Mutating a nanobody against a RICIN domain-containing protein

The starting design was a nanobody of 114 residues, modelled against a RICIN domain-containing protein from Thermomonosporaceae.

Target sequence: MPDHTNAIPTGKVLIVHKVINAYLMPDGISDAETSDNDELQTYWVDPWPNNASVYWVFEPARDRPGAYYIRSQPNQRYLGIRGDVAKADAVVTLRMNENNAGLWEPVPIPGLPDNPNHPVVRALRLRGTNFAMATGGNLPNRDAEIHLDRAWDGEFNFYHAFLLIPEASVVTRP

Starting nanobody: DVQLQESGGGLVQAGGSLRLSCAASGSILRFVEVGWWRQAPGKEREFVARIIANVLITLADSVKGRFTISIDSAENTLALQMNRLKPEDTAVYYCFAEGLRGYWGQGTQVTVSS

Co-folded model of the target and the binder:
């Protein structure tokens, strides 16, 4: 049996960009009936006290093995694309309706092999495309927008790299 | 380009305590993984403790309950509080930080006498 698991966590997870060491969260919590395309933000992984708004669930898409909806836990919204057009630099946003949700495929990144002593690291590819979530830098940047970026020479890289940290593994500050 | 510098090592009696610090030449928060490894004479470097994404703390079984790892983001330091030290804890302790690549400090000697 392999020593690693490629399984995507089934419960709540933090989604942390490896390059900027920041987790994804909604930039505010909007009423589900009043807004769509809510913005994301990135935040330094300095544990804010008891912040439920930082958690996500990867919900398997029915009849689409390896594809997931990614659901914000405070308001159950879906990660998707502003404007519904998959292109370079398209902004990843929170969408109210499943019909506007992205279908995301967690895929391995060459050069970042699975490590049983670390959380799973994946590119989050938009299904049917060669685009994945990315940030445009290698420095910590609070409030960075998350965009689609194309695979470089057919492969995703560290700019597309997200850690999926199960809630059960999180140690809060005393 | 990134430099890590450990401090706080020294000689201590068994049962005593030491606190190690590691200063980074940039923001410690830029590194998705920070931690401590140690190497005793004639042995391979071994894992002691790590923090991933500031929220996931892992300690080696041999130090659980005795060592505590933390980040002071205001001081830009990684710390290792070592309590109830044993002669088996004698080693050079290395700070480690990883983002795009891994970086190691030069190490600091901890010696625990009977």
């Amino acid at each position: 049996m392999p020593d690693h698991t490629n399984a995507i966590p089934t419960g709540k997870v933090l989604i942390v960009h490896k390059v900027i060491n920041a987790y994804l969260m909604p930039d505010g919590i909007s009423d589900a009936e009043t807004s769509d395309n809510d913005e994301l933000q990135t935040y330094w992984v300095d544990p804010w006290p008891n912040n439920a708004s930082v958690y996500w669930v990867f919900e398997p898409a029915r009849d689409r093995p390896g594809a997931y909806y990614i659901r914000s836990q405070p308001n159950q919204r879906y990660l998707g694309i502003r404007g519904d057009v998959a292109k370079a630099d398209a902004v990843v946003t929170l969408r109210m309706n499943e019909n506007n949700a992205g279908l995301w495929e967690p895929v391995p990144i060459p050069g970042l092999p699975d490590n049983p002593n670390h959380p799973v690291v994946r590119a989050l590819r938009l299904r049917g495309t060669n685009f994945a979530m990315a940030t445009g830098g290698n420095l910590p940047n609070r409030d960075a927008e998350i965009h689609l970026d194309r695979a470089w020479d057919g492969e995703f890289n560290f700019y597309h790299a997200f850690l999926l940290i199960p809630e059960a593994s999180v140690v809060t500050r005393p | 380009d990134v430099q890590l510098q450990e401090s706080g090592g020294g000689l201590v009696q068994a049962g005593g305590s030491l606190r190690l610090s590691c200063a980074a030449s940039g923001s410690i928060l830029r590194f998705v993984e920070v931690g401590w490894w140690r190497q005793a004479p004639g042995k391979e470097r071994e894992f002691v403790a790590r923090i991933i994404a500031n929220v996931l703390i892992t300690l080696a079984d041999s130090v659980k309950g005795r060592f505590t790892i933390s980040i002071d983001s205001a001081e830009n330091t990684l710390a290792l509080q070592m309590n109830r030290l044993k002669p088996e804890d004698t080693a050079v302790y290395y700070c480690f930080a990883e983002g795009l690549r891994g970086y190691w400090g030069q190490g600091t000697q901890v010696t625990v006498s009977s």

Residues are numbered sequentially along each chain, without an antibody numbering scheme. All structures and outcomes here come from computation, and no affinity was measured.

All three of the nanobody's binding loops reached the target. CDR1 made backbone hydrogen bonds to target N21 and set V32 against target K18, N21 and L163. CDR2 covered a largely nonpolar surface that included target V16, P47, P119 and V170. In CDR3, E98 formed a salt bridge with target K18, and L100 lay against target V19 and F158.

The first step changed L to I at position 29, F to M at 31 and L to Y at 100. The variant's predicted affinity for the target was maintained. Both CDR1 positions still bonded to target N21 through the backbone, which a new side chain need not disturb, and Y100 covered the same nonpolar pair as the leucine. Position 29 left target W44, while binder R30 moved there from target P140. The starting design remained the running best.

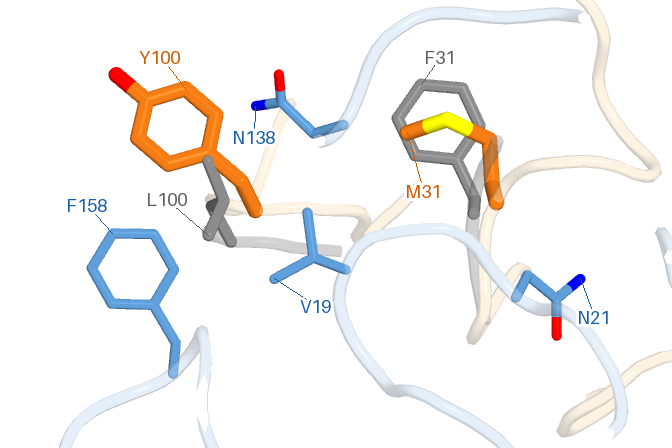
L to Y at 100 and F to M at 31 near target V19, N21 and F158, with old side chains gray, new ones orange and target residues blue. These views use one predicted model apiece and draw its polar contacts as dashes; the text follows the consensus of the predictions, so the two can differ.

The next step combined F to M at position 31, V to L at 32 and R to S at 101. Predicted affinity decreased relative to the running best. L32 kept target K18 and L163 but lost N21, and position 101 had no stable contact before or after. Binder E98 lost its salt bridge, and binder E33 its hydrogen bond to target H118. The longer leucine may have displaced these neighbors, although its effect was not isolated.

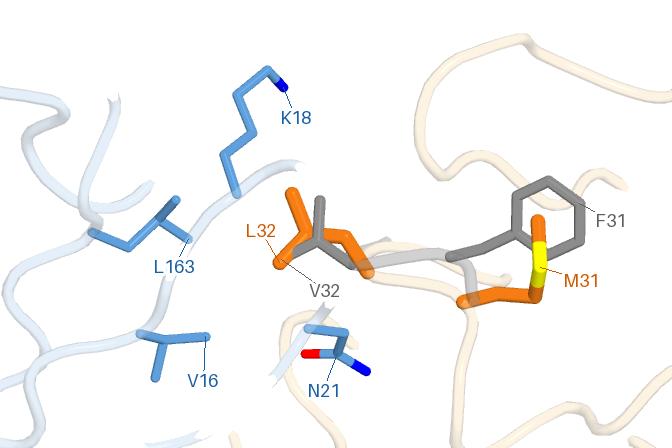
V to L at 32 and F to M at 31, with target V16, K18, N21 and L163.

Changing F to M at position 31, R to N at 50 and L to A at 100 raised the predicted affinity. In CDR2, R50 had only grazed target N117 and H118, whereas N50 hydrogen bonded to the backbone of N117, and framework residue F47 settled against that residue too. A100 still reached target V19 and F158, and M31 kept its backbone bond. Binder E33 and N54 lost their hydrogen bonds to target H118 and V45. A short amide may suit the N117 loop better than a long, charged arginine, but the gain belonged to the three mutations together. All were carried into the new running best.

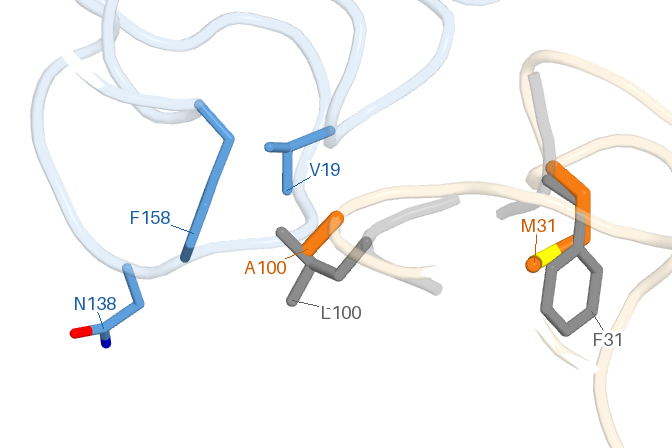
L to A at 100 and F to M at 31, with target V19, N138 and F158.

With L to V at position 29, engagement with the target was predicted to remain steady. By now this CDR1 residue contributed only its backbone bond to target N21, which the smaller valine made too. The running best kept its leucine.

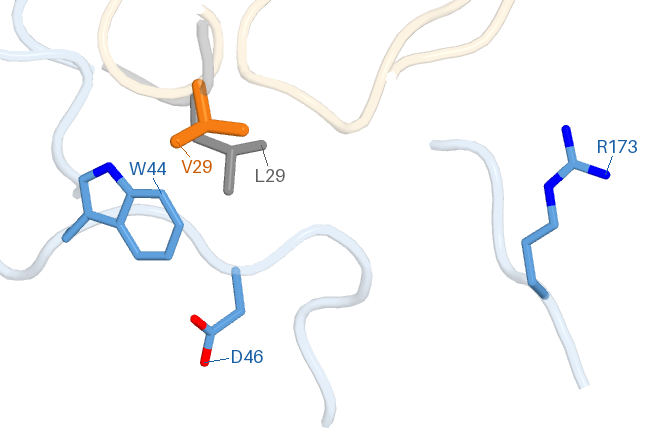
L to V at 29, with target W44, D46 and R173.

The variant with E to D at position 98 looked, in the model, like a better binder than the running best. Glutamate had both rested against target K18 and formed a salt bridge with it, while aspartate kept only the salt bridge. Being one methylene shorter, it may hold the charge in place with less flexibility to give up, though the contacts alone did not explain the gain. D98 joined the running best.

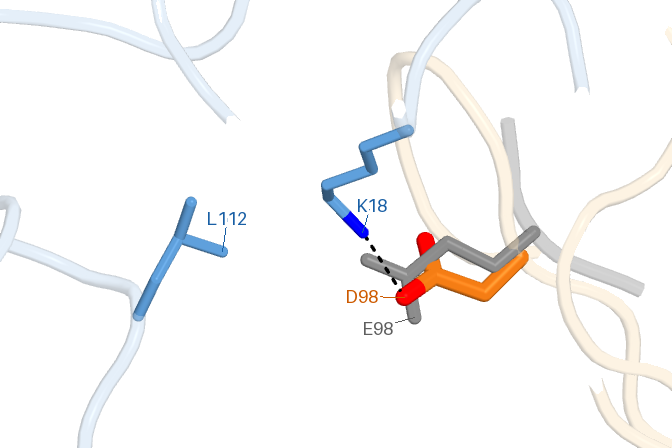
E to D at 98, with target K18 and L112.

When L to W at position 29, I to L at 52 and G to N at 99 were introduced, predicted binding was greatly weakened. W29 added contacts with target W44 and D46, L52 stayed against target H118 and P119, and N99 kept the glycine's backbone bond to target K18. However, binder N50 lost its hydrogen bond and binder A100 left target V19. Disturbances in CDR2 and CDR3 may have outweighed anything the tryptophan offered.

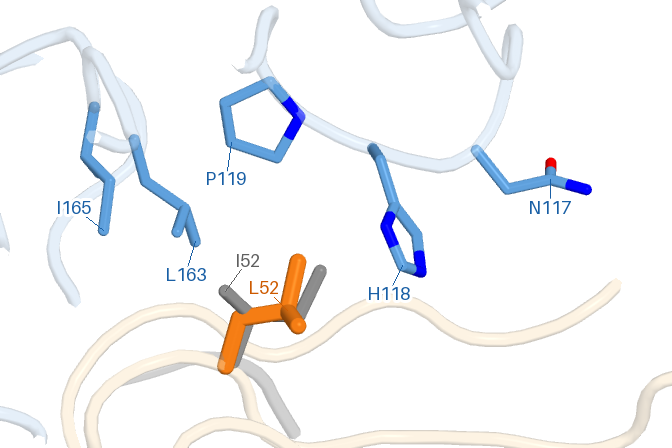
I to L at 52, with target N117, H118, P119, L163 and I165.

After a change of V to F at position 32, predicted affinity fell sharply. The ring met the same target residues as the valine, K18, N21 and L163, but binder I52, V55 and A100 lost target P119, P47 and V19, respectively. Losses across both other loops suggested that the ring was too large for this site and shifted the nanobody.

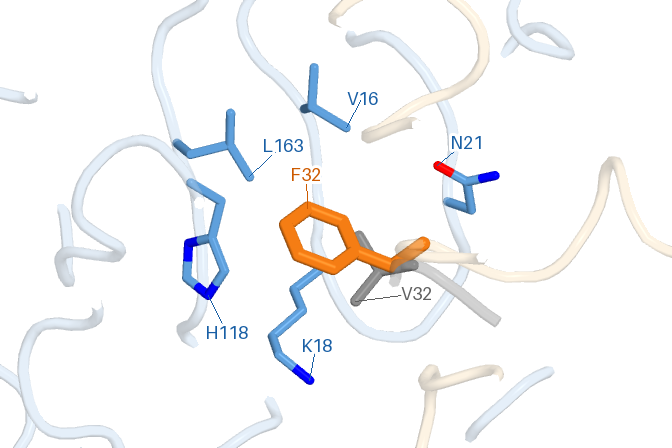
V to F at 32, with target V16, K18, N21, H118 and L163.

The step from G to W at position 99 gave a lower predicted affinity than the running best. The backbone bond to target K18 disappeared, the tryptophan merely brushed target V19, and binder A100 lost its own contact with V19. Glycine takes little room and allows backbone angles that other residues resist, and either property might matter in this part of CDR3.

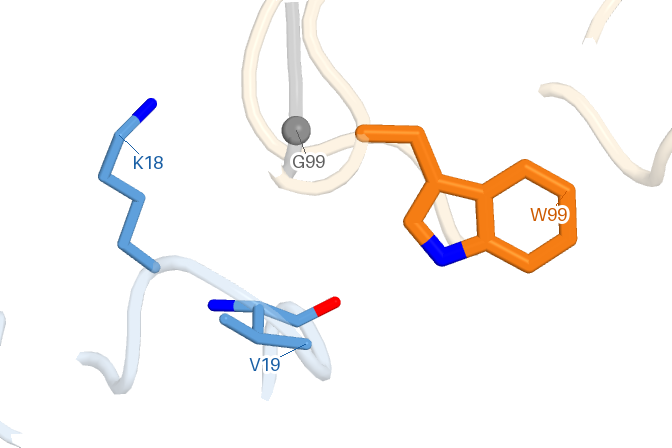
G to W at 99, with target K18 and V19.

Three CDR2 mutations, I to W at position 52, N to S at 54 and V to Y at 55, together lowered predicted affinity by a large margin. W52 kept its old partners, reached target L163 and bonded to the backbone of target N117. S54 bonded to target N21, which the asparagine had only skimmed. Y55 stayed against target P47, P49 and V170 but lost the valine's backbone pairing with target V171. The added contacts may have come at the cost of distorting the loop around two large rings.

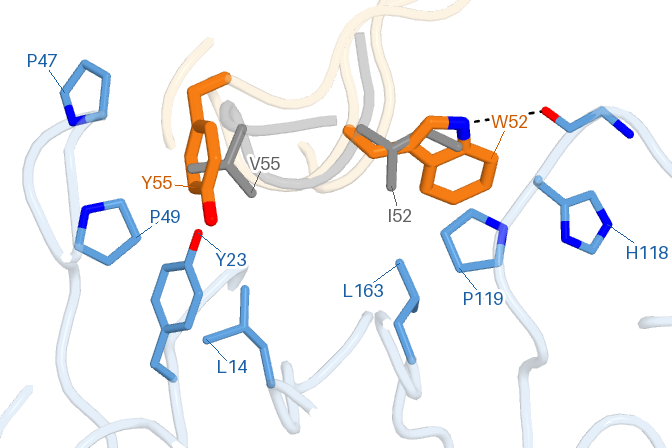
V to Y at 55 and I to W at 52, with target P47, P49, N117, H118, P119 and L163.

With G to D at position 99, engagement with the target was expected to fade. An acid near target K18 might seem attractive, but D99 made only the existing backbone bond, and binder A100 again left target V19. Every replacement of G99 had been accompanied by that loss, suggesting that a side chain here interfered with the seating of its neighbor.

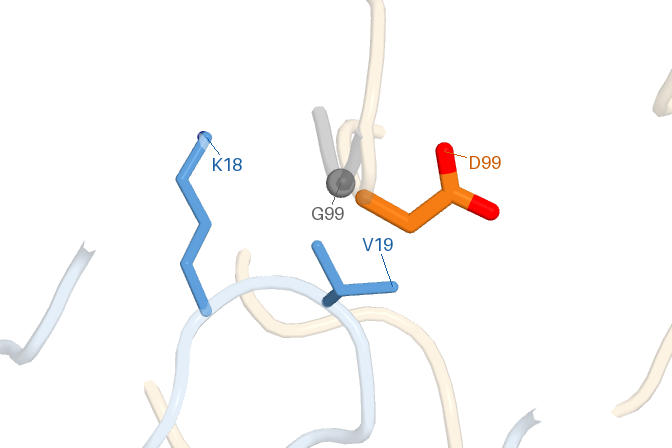
G to D at 99, with target K18 and V19.

The variant with L to Y at position 29, I to A at 52 and N to L at 54 looked like a much worse binder in the model. Y29 kept the backbone bond, and L54, like the asparagine, made only glancing contacts. A52 retained target P119 but lost H118. Binder E33 and T58 gained contacts with target H118 and N117, while N50 lost its hydrogen bond. Alanine may have left the site underfilled, though the three effects could not be separated.

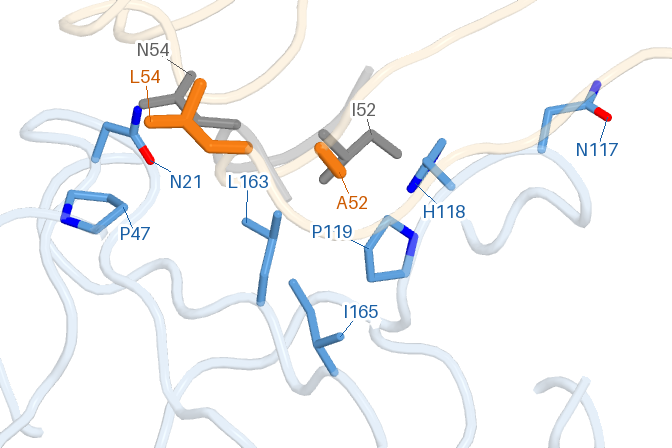
I to A at 52 and N to L at 54, with target N21, P47, H118 and P119.

When M to I at position 31 was introduced, predicted binding was left essentially unchanged. The backbone bond to target N21 survived, although binder V55 lost target P47. As at position 29, the main chain seemed to matter more than the side chain. The running best kept M31.

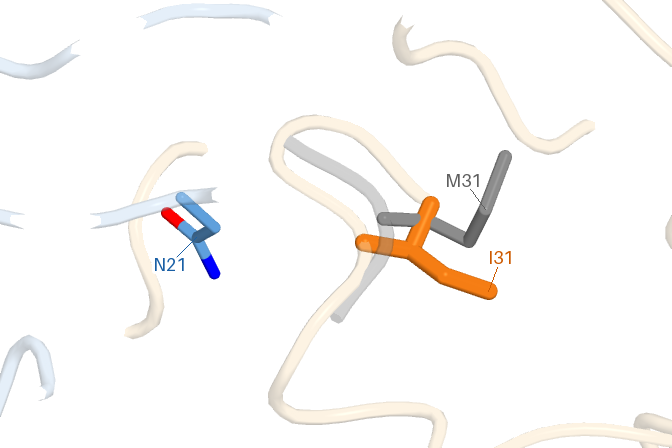
M to I at 31, with target N21.

Upon a change of N to D at position 54, the variant's predicted affinity decreased. Asparagine had lain loosely beside target N21, V45 and P47. Aspartate made a backbone hydrogen bond to target R173, while binder R30 lost target W44. With no salt bridge formed, the new charge may have cost more in lost hydration than the bond returned.

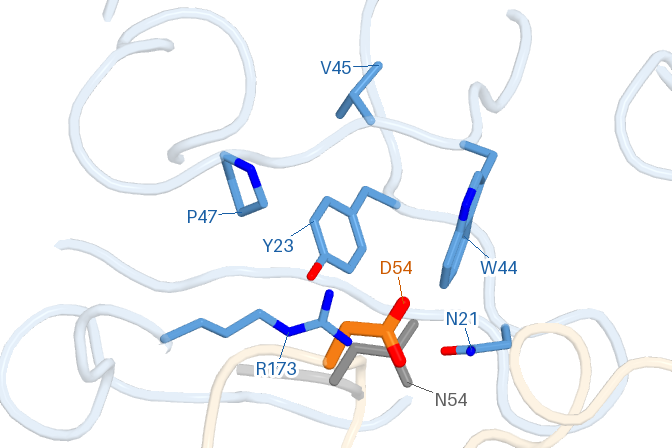
N to D at 54, with target N21, W44, V45, P47 and R173.

With N to K at position 50, computed affinity fell relative to the running best. Lysine still bonded to the backbone of target N117, but binder V55 lost target P47, a loss that had been tolerated with I31. The contacts therefore explained little. Since the earlier arginine had scarcely engaged the target, long cationic side chains may fit poorly here.

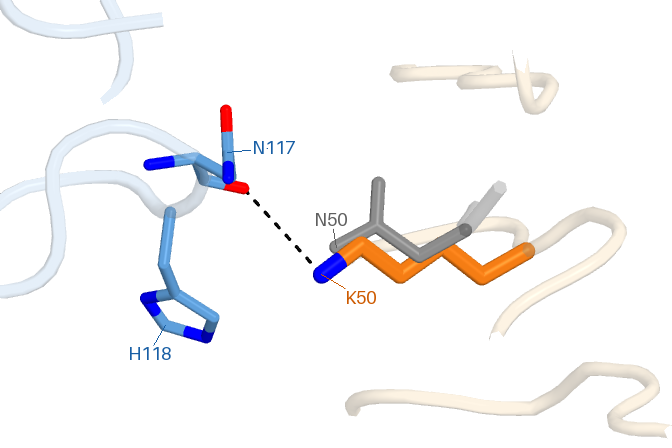
N to K at 50, with target N117 and H118.

Changing I to F at position 52 lowered predicted affinity sharply. The ring kept target H118 and P119 and added L163, so the contacts gave no sign of the penalty. Variants carrying leucine, tryptophan or alanine here had also done much worse, albeit alongside other mutations. The site may call for isoleucine's particular size and branching.

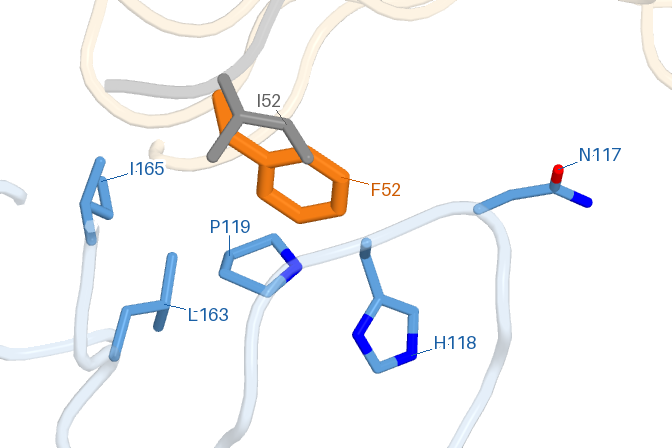
I to F at 52, with target N117, H118, P119, L163 and I165.

The best design overall carried F to M at position 31, R to N at 50, E to D at 98 and L to A at 100. It was predicted to bind far better than the starting design, with moderate confidence in the modelled interface.

Final nanobody: DVQLQESGGGLVQAGGSLRLSCAASGSILRMVEVGWWRQAPGKEREFVANIIANVLITLADSVKGRFTISIDSAENTLALQMNRLKPEDTAVYYCFADGARGYWGQGTQVTVSS

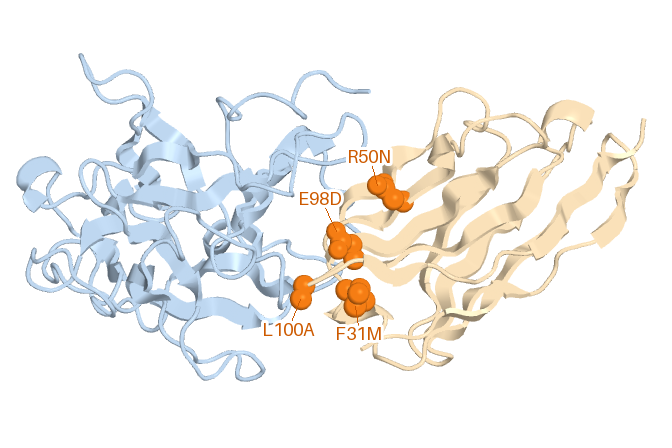
The whole final complex, with the target pale blue, the binder pale orange and the side chains that differ from the start as orange spheres.

Against this target, the predictions favor compact side chains that fit closely. The nonpolar part of the interface rests on binder V32 beside target K18 and L163, I52 against target H118 and P119, and V55 against target P47, P49 and V170, with its backbone paired to V171. Binder A53 and L56 extend that surface. For the polar contacts, the predictions favor a short acid at binder position 98 facing target K18, and asparagine at 50 bonding to the backbone of target N117. They favor glycine at 99, followed by a residue that reaches target V19 and F158, for which alanine suffices. Binder positions 29 and 31 bond to target N21 through the backbone and tolerate several hydrophobic residues. The predictions argue against aromatic rings at binder positions 32 and 52, a side chain at 99, lysine at 50 and aspartate at 54, even when the mutation adds a contact.